A minibinder for an actinomycete helix-turn-helix protein

An arginine projects from a helix of the target, carrying its positive charge to the edge of a site rich in leucine and isoleucine. The target is an HTH cro/C1-type domain-containing protein from Actinomycetes, and the chain used here may be a single domain of it.

Target sequence: MDTTDQYTQEEIPLSPKGIGTWVRKRRQTLSITQQELATSTNVSRQAIARLEKGSPDVRLSTALDAIQALRGQGNGA

Starting binder: SKEDRKRFARLIETDGGWKALKKYKRAKSKKELDALIKVARQFLRRARKALKKAKSEKERERLAKKLSKRFAKDVEKIFQ

Computed backbone of the complex, before any changes:
Amino acid sequence: MDTTDQYTQEEIPLSPKGIGTWVRKRRQTLSITQQELATSTNVSRQAIARLEKGSPDVRLSTALDAIQALRGQGNGA
Amino acid sequence: SKEDRKRFARLIETDGGWKALKKYKRAKSKKELDALIKVARQFLRRARKALKKAKSEKERERLAKKLSKRFAKDVEKIFQ
């Protein structure tokens, strides 16, 4: 464990692959299914699956909506 | 048309949006992330307005490029 920085839910990589990994990990930590996230962000489950795989064709709007949905849950505050 | 809307969305969401963000490794703080989301949503809102107002495919493409340049500058200000 010799990384320089600790990732938090607010420290998010800005590449499609980095965001995809962050979304999958955060969703799984919160016990949210892909379908539930898709419903809350008003996209198809397949769009969420592509986002999590880091597809470069994912819309920025989908990524932003998923990040906002997941960063707001589990904070407790 | 549907094909024009799809082309515009691609110019905005992938070519403009992701291209600007990929210059930076990560948002490292709540402040940077909040600022980034705000600027990105502003960019997308302006793009929707431009799509409704533009009267030709050439004008849509020109507006998409202009908005994308503005977004890149706004993102640069967040990360310097």
């Amino acid at each position: 464990m010799d990384t320089t920085d600790q990732y938090t839910q607010e420290e998010i990589p800005l590449s499609p692959k980095g965001i995809g990994t962050w979304v999958r990990k955060r969703r799984q930590t919160l016990s949210i299914t892909q379908q539930e996230l898709a419903t809350s962000t008003n996209v198809s489950r397949q769009a969420i699956a592509r986002l999590e795989k880091g597809s470069p064709d994912v819309r920025l709007s989908t990524a932003l909506d998923a990040i906002q949905a997941l960063r707001g849950q589990g904070n407790g505050a | 048309s549907k094909e024009d809307r799809k082309r515009f969305a691609r110019l905005i969401e992938t070519d403009g949006g992701w291209k600007a963000l990929k210059k930076y490794k990560r948002a490292k703080s709540k402040k940077e992330l909040d600022a980034l989301i705000k600027v990105a949503r502003q960019f997308l809102r302006r793009a929707r307005k431009a799509l409704k107002k533009a009267k030709s495919e050439k004008e849509r493409e020109r507006l998409a490029k202009k908005l994308s340049k503005r977004f890149a500058k706004d993102v640069e200000k967040i990360f310097q």

All structures are computed rather than measured, and each reported effect reflects how a prediction model rates the interface.

The arginine is target R71, and it faces helix 2 of the 80-residue, three-helix binder. Binder helix 1 lies against target P16 and L60, while the loop between these helices runs along target residues E11 to L14. Each round edits the reference, meaning the best design so far, and is judged against it.

Round 1. R41Y, in helix 2, gives a predicted gain. Binder R41 forms a salt bridge with target D65 and a hydrogen bond to Q68. The tyrosine instead packs against target L64 and Q68, hydrogen-bonding to the D65 side chain and the backbone of L64 and D65. A ring that covers nonpolar surface while keeping a polar tip probably suits this mixed patch. The variant becomes the reference.

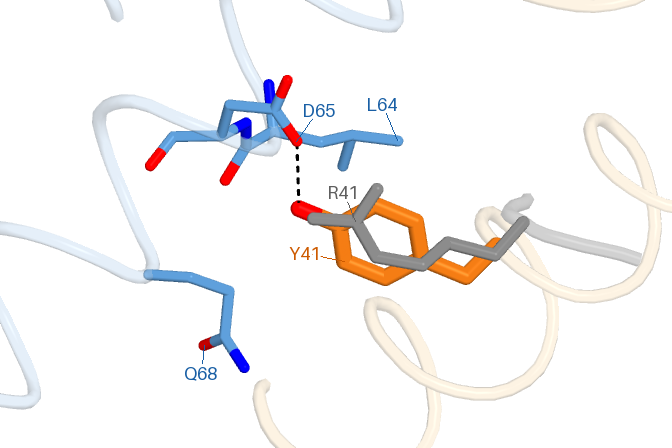
R41Y beside target L64, D65 and Q68, with the old side chain gray, the new one orange and target residues blue. Each close-up shows one of several predicted models, with close polar atoms joined by dashes; a bond that most other predictions lack is treated as absent in the text.

Round 2. With A9M, K25F, K30R and L33Y, predicted binding is much weaker. In the reference, helix 2 sets L33 against target I12 and R71, and K30 near the like charge of R71. Loop residue K25 bonds through its backbone to target L14, while A9 in helix 1 only grazes target R59. Tyrosine may fit poorly at 33, and arginine preserves the charge conflict at 30, but the model cannot place the variant reliably, so the cause is uncertain.

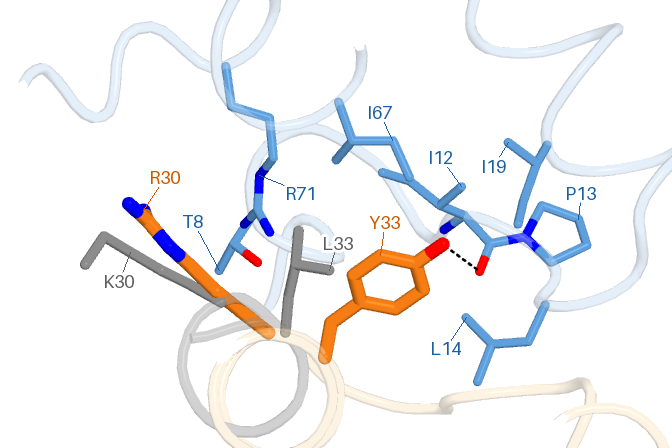
L33Y and K30R near target I12, L14, I67 and R71.

Round 3. W18F, L21F, K22I and L33S make the design far less likely to bind, by the model. In helix 1, W18 nestles among target P16, I19, L60 and A63 and hydrogen-bonds to the V58 backbone. Nearby, binder L21 brushes target L14 and L60, and binder K22 rests on P16. Phenylalanine lacks tryptophan's ring NH, and serine gives up most of leucine's nonpolar surface. Either could matter, though no dependable complex emerges to show which.

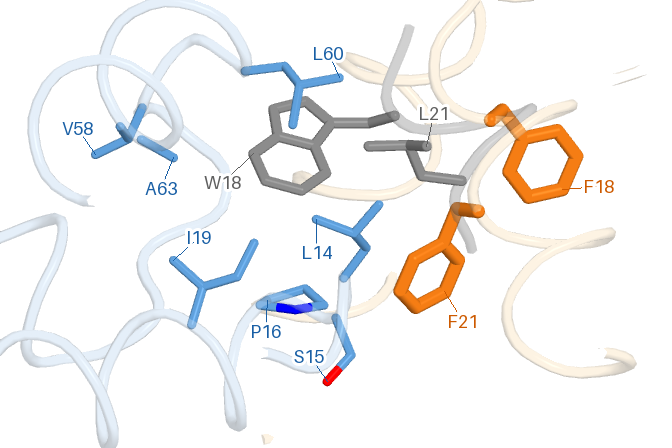
W18F and L21F among target L14, P16, I19, V58 and L60.

Round 4. K22F, R26K, D34Y and I37D are strongly disfavored by the calculation. In helix 2, they remove the salt bridge from D34 to target R71 and put a carboxylate where I37 packs against target Q68. They also alter the side chains that meet target P16 and E11. Burying a charge at 37 could be costly, but the variant's position is too uncertain to single it out.

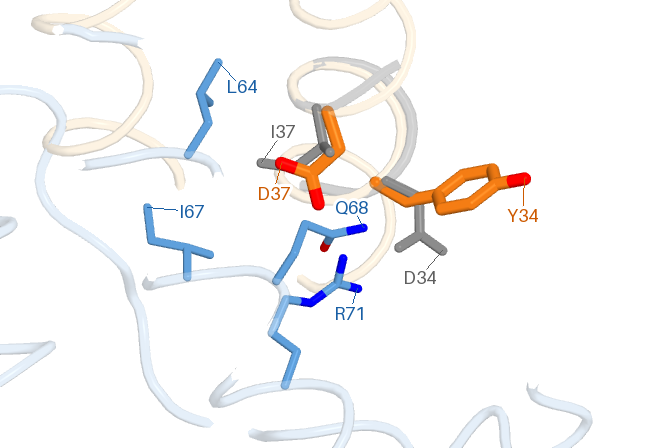
I37D and D34Y, laid onto the reference pose, with target L64, I67, Q68 and R71.

Round 5. K25E, R26K, L33F and F79R leave predicted binding about the same. Binder E25 keeps the backbone bond to target L14, and K26 keeps the salt bridge with target E11. F33 leaves target R71 and packs against I12, L14, W22 and I67, while R79 in helix 3 loses the phenylalanine's contact with L14. The loop thus tolerates edits that preserve its interactions, and gains and losses elsewhere may cancel. The reference is unchanged.

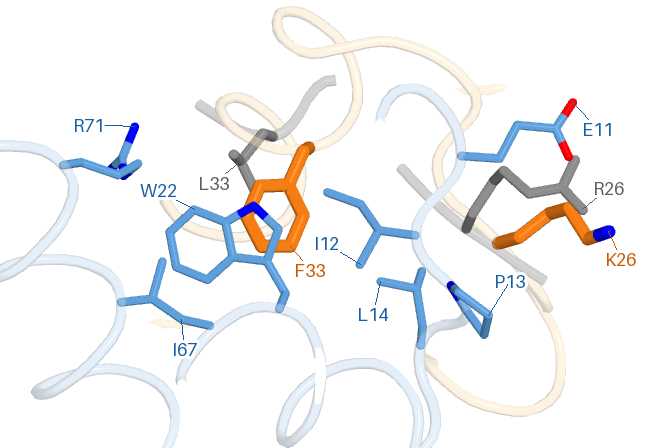
L33F and R26K with target E11, I12, L14, W22 and I67.

Round 6. Y24E, K30D, L33F and A40R bring a large predicted loss, with no trustworthy placement of the binder. L33F is tolerated in round 5, which directs suspicion to the other edits or their combination. A40 in helix 2 sits against target L64, where a long, charged arginine may not fit. The new acids could also contribute, one replacing Y24 of helix 1 near target L14 and the other reversing the charge beside target R71.

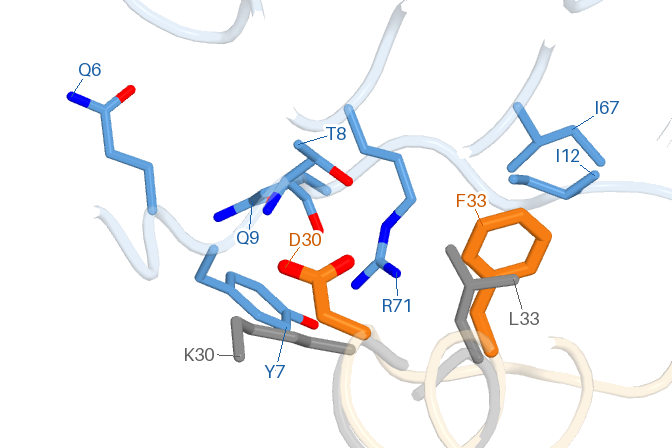
L33F and K30D, laid onto the reference pose, near target T8, I12, I67 and R71.

Round 7. K22R alone makes no appreciable difference to the calculation. The lysine lies against target P16, whereas the arginine only skims L14. That P16 contact apparently contributes little, and the edit is not kept.

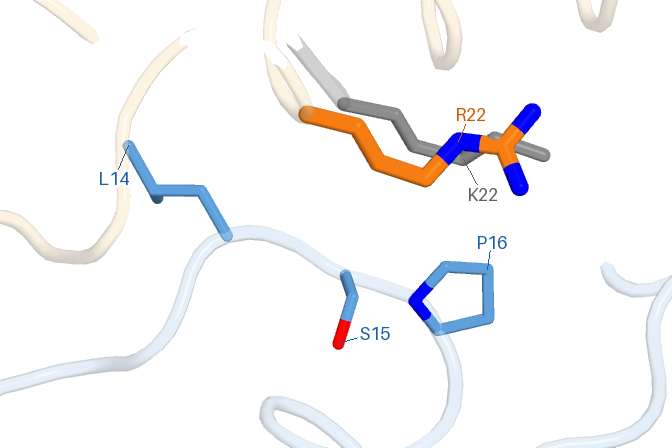
K22R beside target L14, S15 and P16.

Round 8. After E13Y, L21I, S29F and K30H, predicted binding is weaker. F29 gives the binder loop a new backbone bond to target E10 and packing against E10, E11, I12 and W22. H30 removes the like-charge pairing with target R71, and I21 remains marginal. In helix 1, however, Y13 keeps only its contact with target R59, losing the glutamate's hydrogen bonds to the L60 and S61 backbone. That loss may outweigh the added surface.

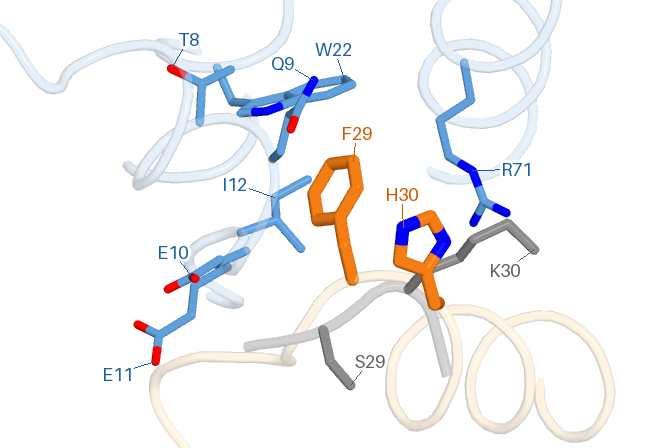
S29F and K30H with target E10, E11, I12, W22 and R71.

Round 9. D34Y by itself is disfavored by the calculation. The tyrosine packs against target R71 but cannot replace the aspartate's salt bridge, and binder L33 also loses touch with R71. New packing between binder I37 and target I67 does not make up the difference. This single edit suggests that R71 is better served by a negative charge at 34 than by a ring.

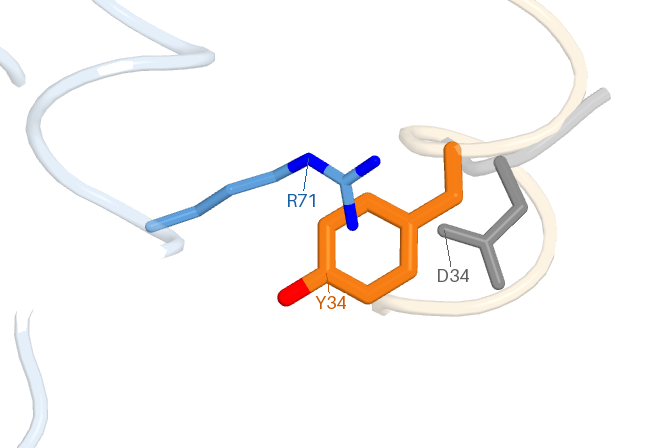
D34Y facing target R71.

Round 10. K22A, K28E, L33E and A40E produce a large predicted loss. Glutamates replace nonpolar L33 and A40, which cover target I12 and L64, and shielding these charges from water would probably be costly. Loop residue E28 could also repel target E11, while A22 shortens the side chain beside target P16. These readings rest on the reference, since the variant has no reliable pose.

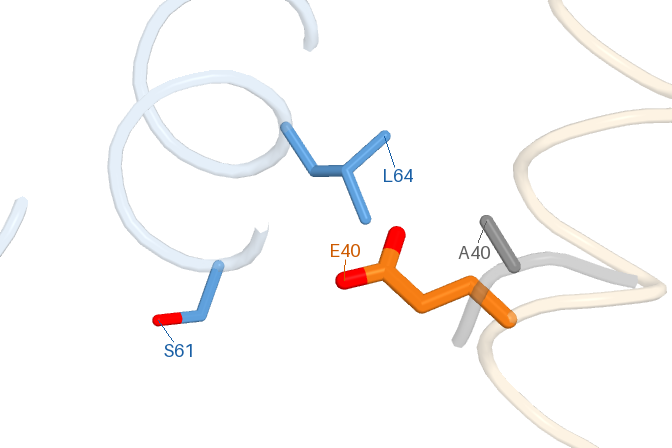
A40E, laid onto the reference pose, beside target S61 and L64.

Round 11. With G17A, K25F, A27E and L33Y, the model finds binding far less likely and settles on no clear complex. G17 in helix 1 lies close to target L60 and may have little room for a methyl group. K25 and A27 make the loop's backbone bonds to target L14 and I12, which new side chains could disturb indirectly. K25F and L33Y also occur together in round 2, but neither is tested alone.

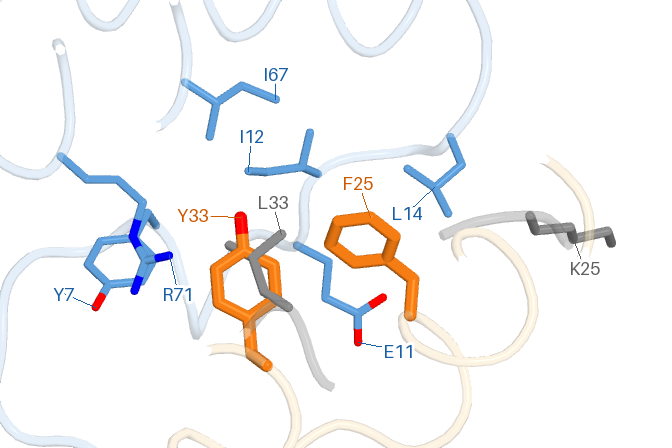
L33Y and K25F near target E11, I12, L14, I67 and R71.

Round 12. A9V, E13K, A27R and Y41M weaken predicted binding sharply. Lysine cannot accept the hydrogen bonds that E13 receives from the target backbone, and it brings positive charge toward target R59. Methionine lacks the hydroxyl with which Y41 engages target D65. The pose is unresolved, so these effects cannot be separated from those at binder positions 9 and 27.

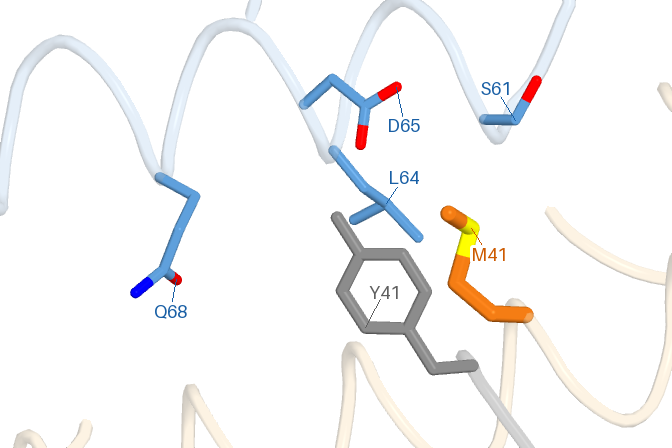
Y41M with target S61, L64, D65 and Q68.

Round 13. E13K, Y24F, K30D and Y41F are heavily disfavored by the calculation, again without a credible complex. F24 and F41 keep their rings but lose their hydroxyls, and D30 reverses the charge near target R71. Like round 12, this set removes the hydrogen-bonding groups of both E13 and Y41, a plausible common cause.

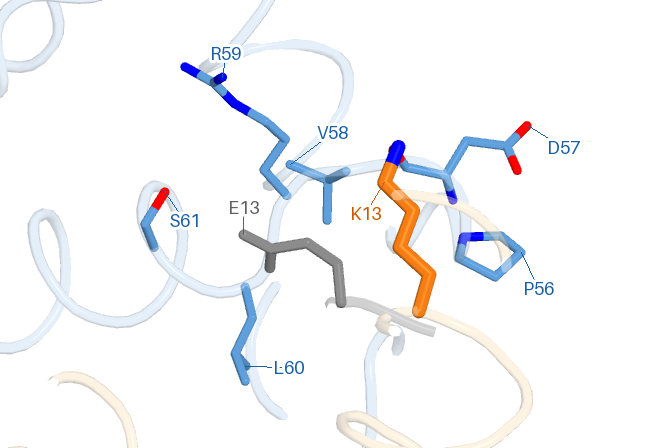
E13K beside target D57, R59, L60 and S61.

Round 14. K22R, R26D, K30P and D34Q give much weaker predicted binding. D26 gains packing against target I12 but turns the salt bridge with E11 into a meeting of like charges. Q34 reduces the salt bridge with target R71 to a hydrogen bond. P30 makes no lasting contact, and R22 only brushes the target. Since K22R is neutral alone, the lost charge pairs are the likeliest explanation, although proline may also distort helix 2.

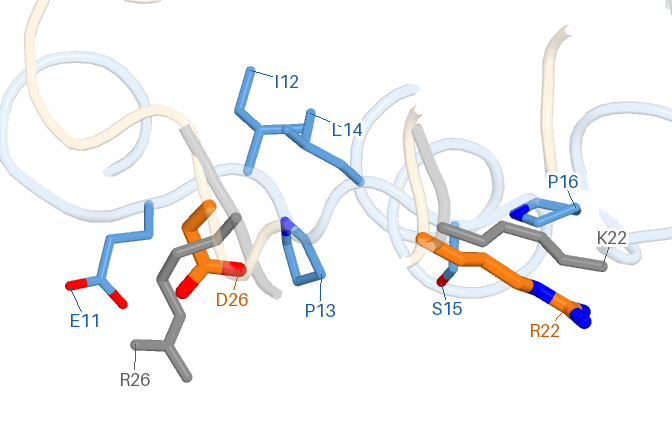
R26D and K22R along target residues E11 to P16.

Round 15. E13P yields a predicted loss. The glutamate's packing against target R59 and L60 and its bonds to the L60 and S61 backbone give way to a faint touch on L60. Binder F43 gains contact with L60, but the deficit remains. This supports a role for the carboxylate, with the caution that proline can also disrupt a helix.

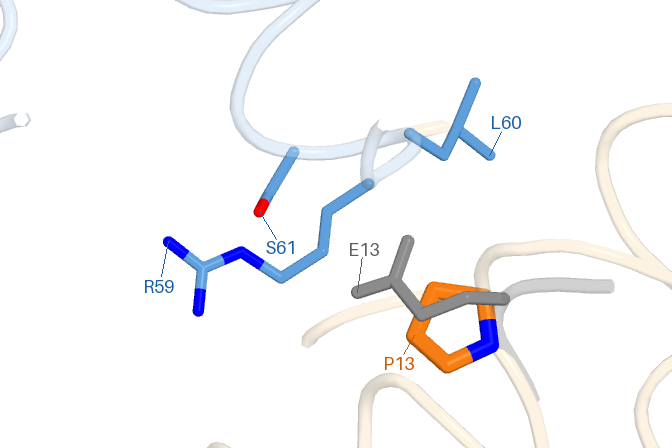
E13P next to target R59, L60 and S61.

Round 16. R5K, T14V, K30E and A72E make the design more likely to bind, by the model. E30 replaces repulsion from target R71 with a salt bridge, and V14 in helix 1 packs against target D57, where the reference's threonine has no stable contact. Binder F43 and F71 also settle against target L60, while positions 5 and 72 stay off the interface. Charge reversal is an attractive explanation, but it is not isolated, and the similar K30D does not rescue rounds 6 or 13. All four edits join R41Y in the reference.

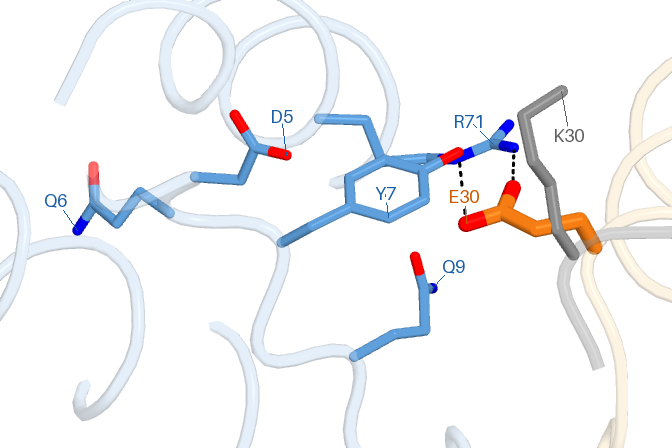
K30E with target R71, D5, Q6, Y7 and Q9.

Round 17. With K22R, Y24G, E32Q and F79Q, predicted binding is stronger. R22 now packs against target S15, G24 stays marginal to L14, Q32 makes no lasting contact, and Q79 gives up the contact with L14. Elsewhere, binder E13, W18 and L21 gain packing on target S61, S15 and L14, respectively, while L33 leaves target I12. Removing bulky rings may let helix 1 seat more closely, but the contacts identify no responsible edit. This variant becomes the reference.

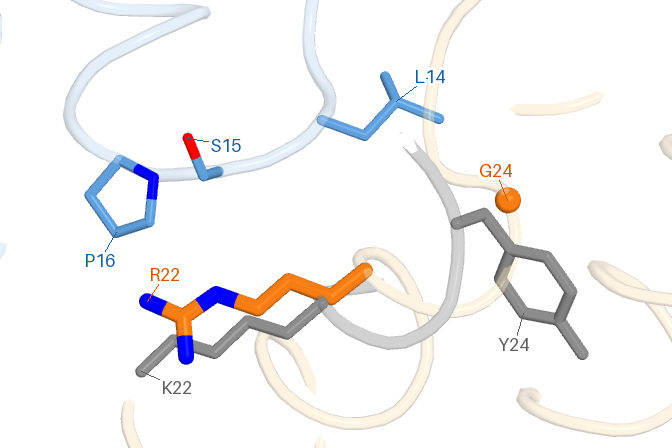
K22R and Y24G beside target L14, S15 and P16.

Round 18. E13D, W18L, F43Q and L44Q cause a large predicted loss and leave the binder's position undetermined. Aspartate may be too short to reach the target backbone at L60 and S61, and leucine offers neither the breadth of W18 nor its bond to target V58. In helix 2, polar glutamines replace the nonpolar partners of target L60 and S61. The damage may well be shared.

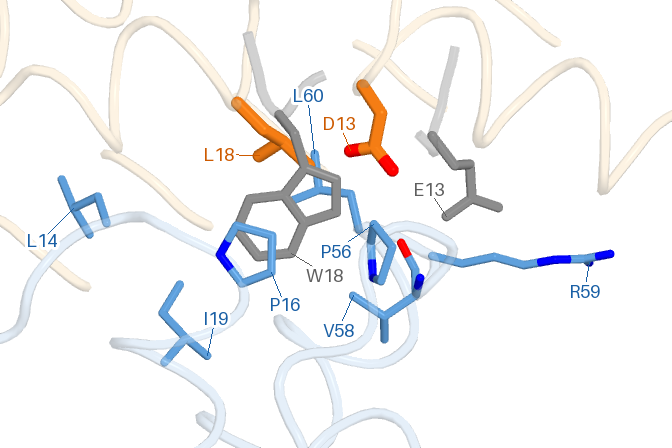
W18L and E13D, laid onto the reference pose, among target P16, I19, V58, R59 and L60.

Round 19. G17A, A40P, Y41N and L44M leave the design far less likely to bind, by the model. Proline could break helix 2 where it meets target L64, and asparagine lacks the reach of Y41 toward L64 and D65. The other edits change the fit near target L60 and S61. No reliable structure distinguishes these possibilities, and the reference stands.

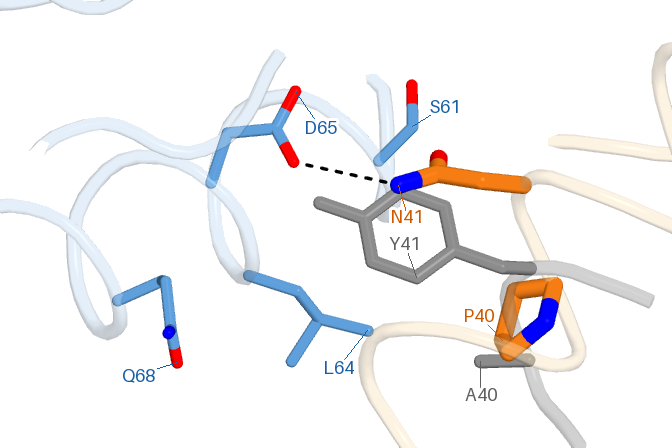
Y41N and A40P with target S61, L64, D65 and Q68.

The best design is the one from round 17, carrying R5K, T14V, K22R, Y24G, K30E, E32Q, R41Y, A72E and F79Q. Its predicted binding is much stronger than that of the starting binder, and its interface is modelled with confidence.

Final sequence: SKEDKKRFARLIEVDGGWKALRKGKRAKSEKQLDALIKVAYQFLRRARKALKKAKSEKERERLAKKLSKRFEKDVEKIQQ

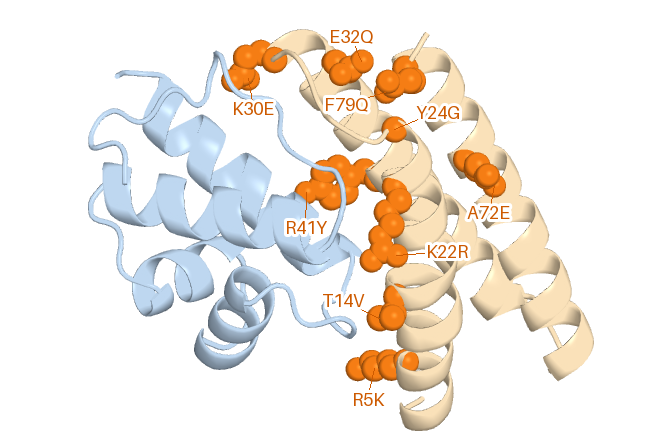
The final complex, with the target pale blue, the binder pale orange and side chains that differ from the start as orange spheres.

For this target, the predictions favor a nonpolar center bordered by well-matched polar groups. Binder W18 spans the surface around target P16, I19 and L60 and bonds to the V58 backbone. Binder F43, L44 and F71 cover target L60 and S61, while L21 and L36 cover target L14. Against target L64 and D65, the favored pair is a small alanine at 40 and a tyrosine at 41. At the borders, the model favors glutamate at 13 for the target backbone at L60 and S61, a positive residue at 26 for target E11, and acids at 30 and 34 for target R71. The backbone at binder positions 25 and 27 stays paired with target L14 and I12, whereas position 79 need not touch the target.

Single edits support the choices at 13, 34 and 41, and the rest are inferred from contacts and combined edits. On that evidence, the predictions argue against removing the carboxylates at 13 and 34, shrinking W18, facing target E11 with an acid, placing charge at 33, 37 or 40, or introducing proline into the contacting helices.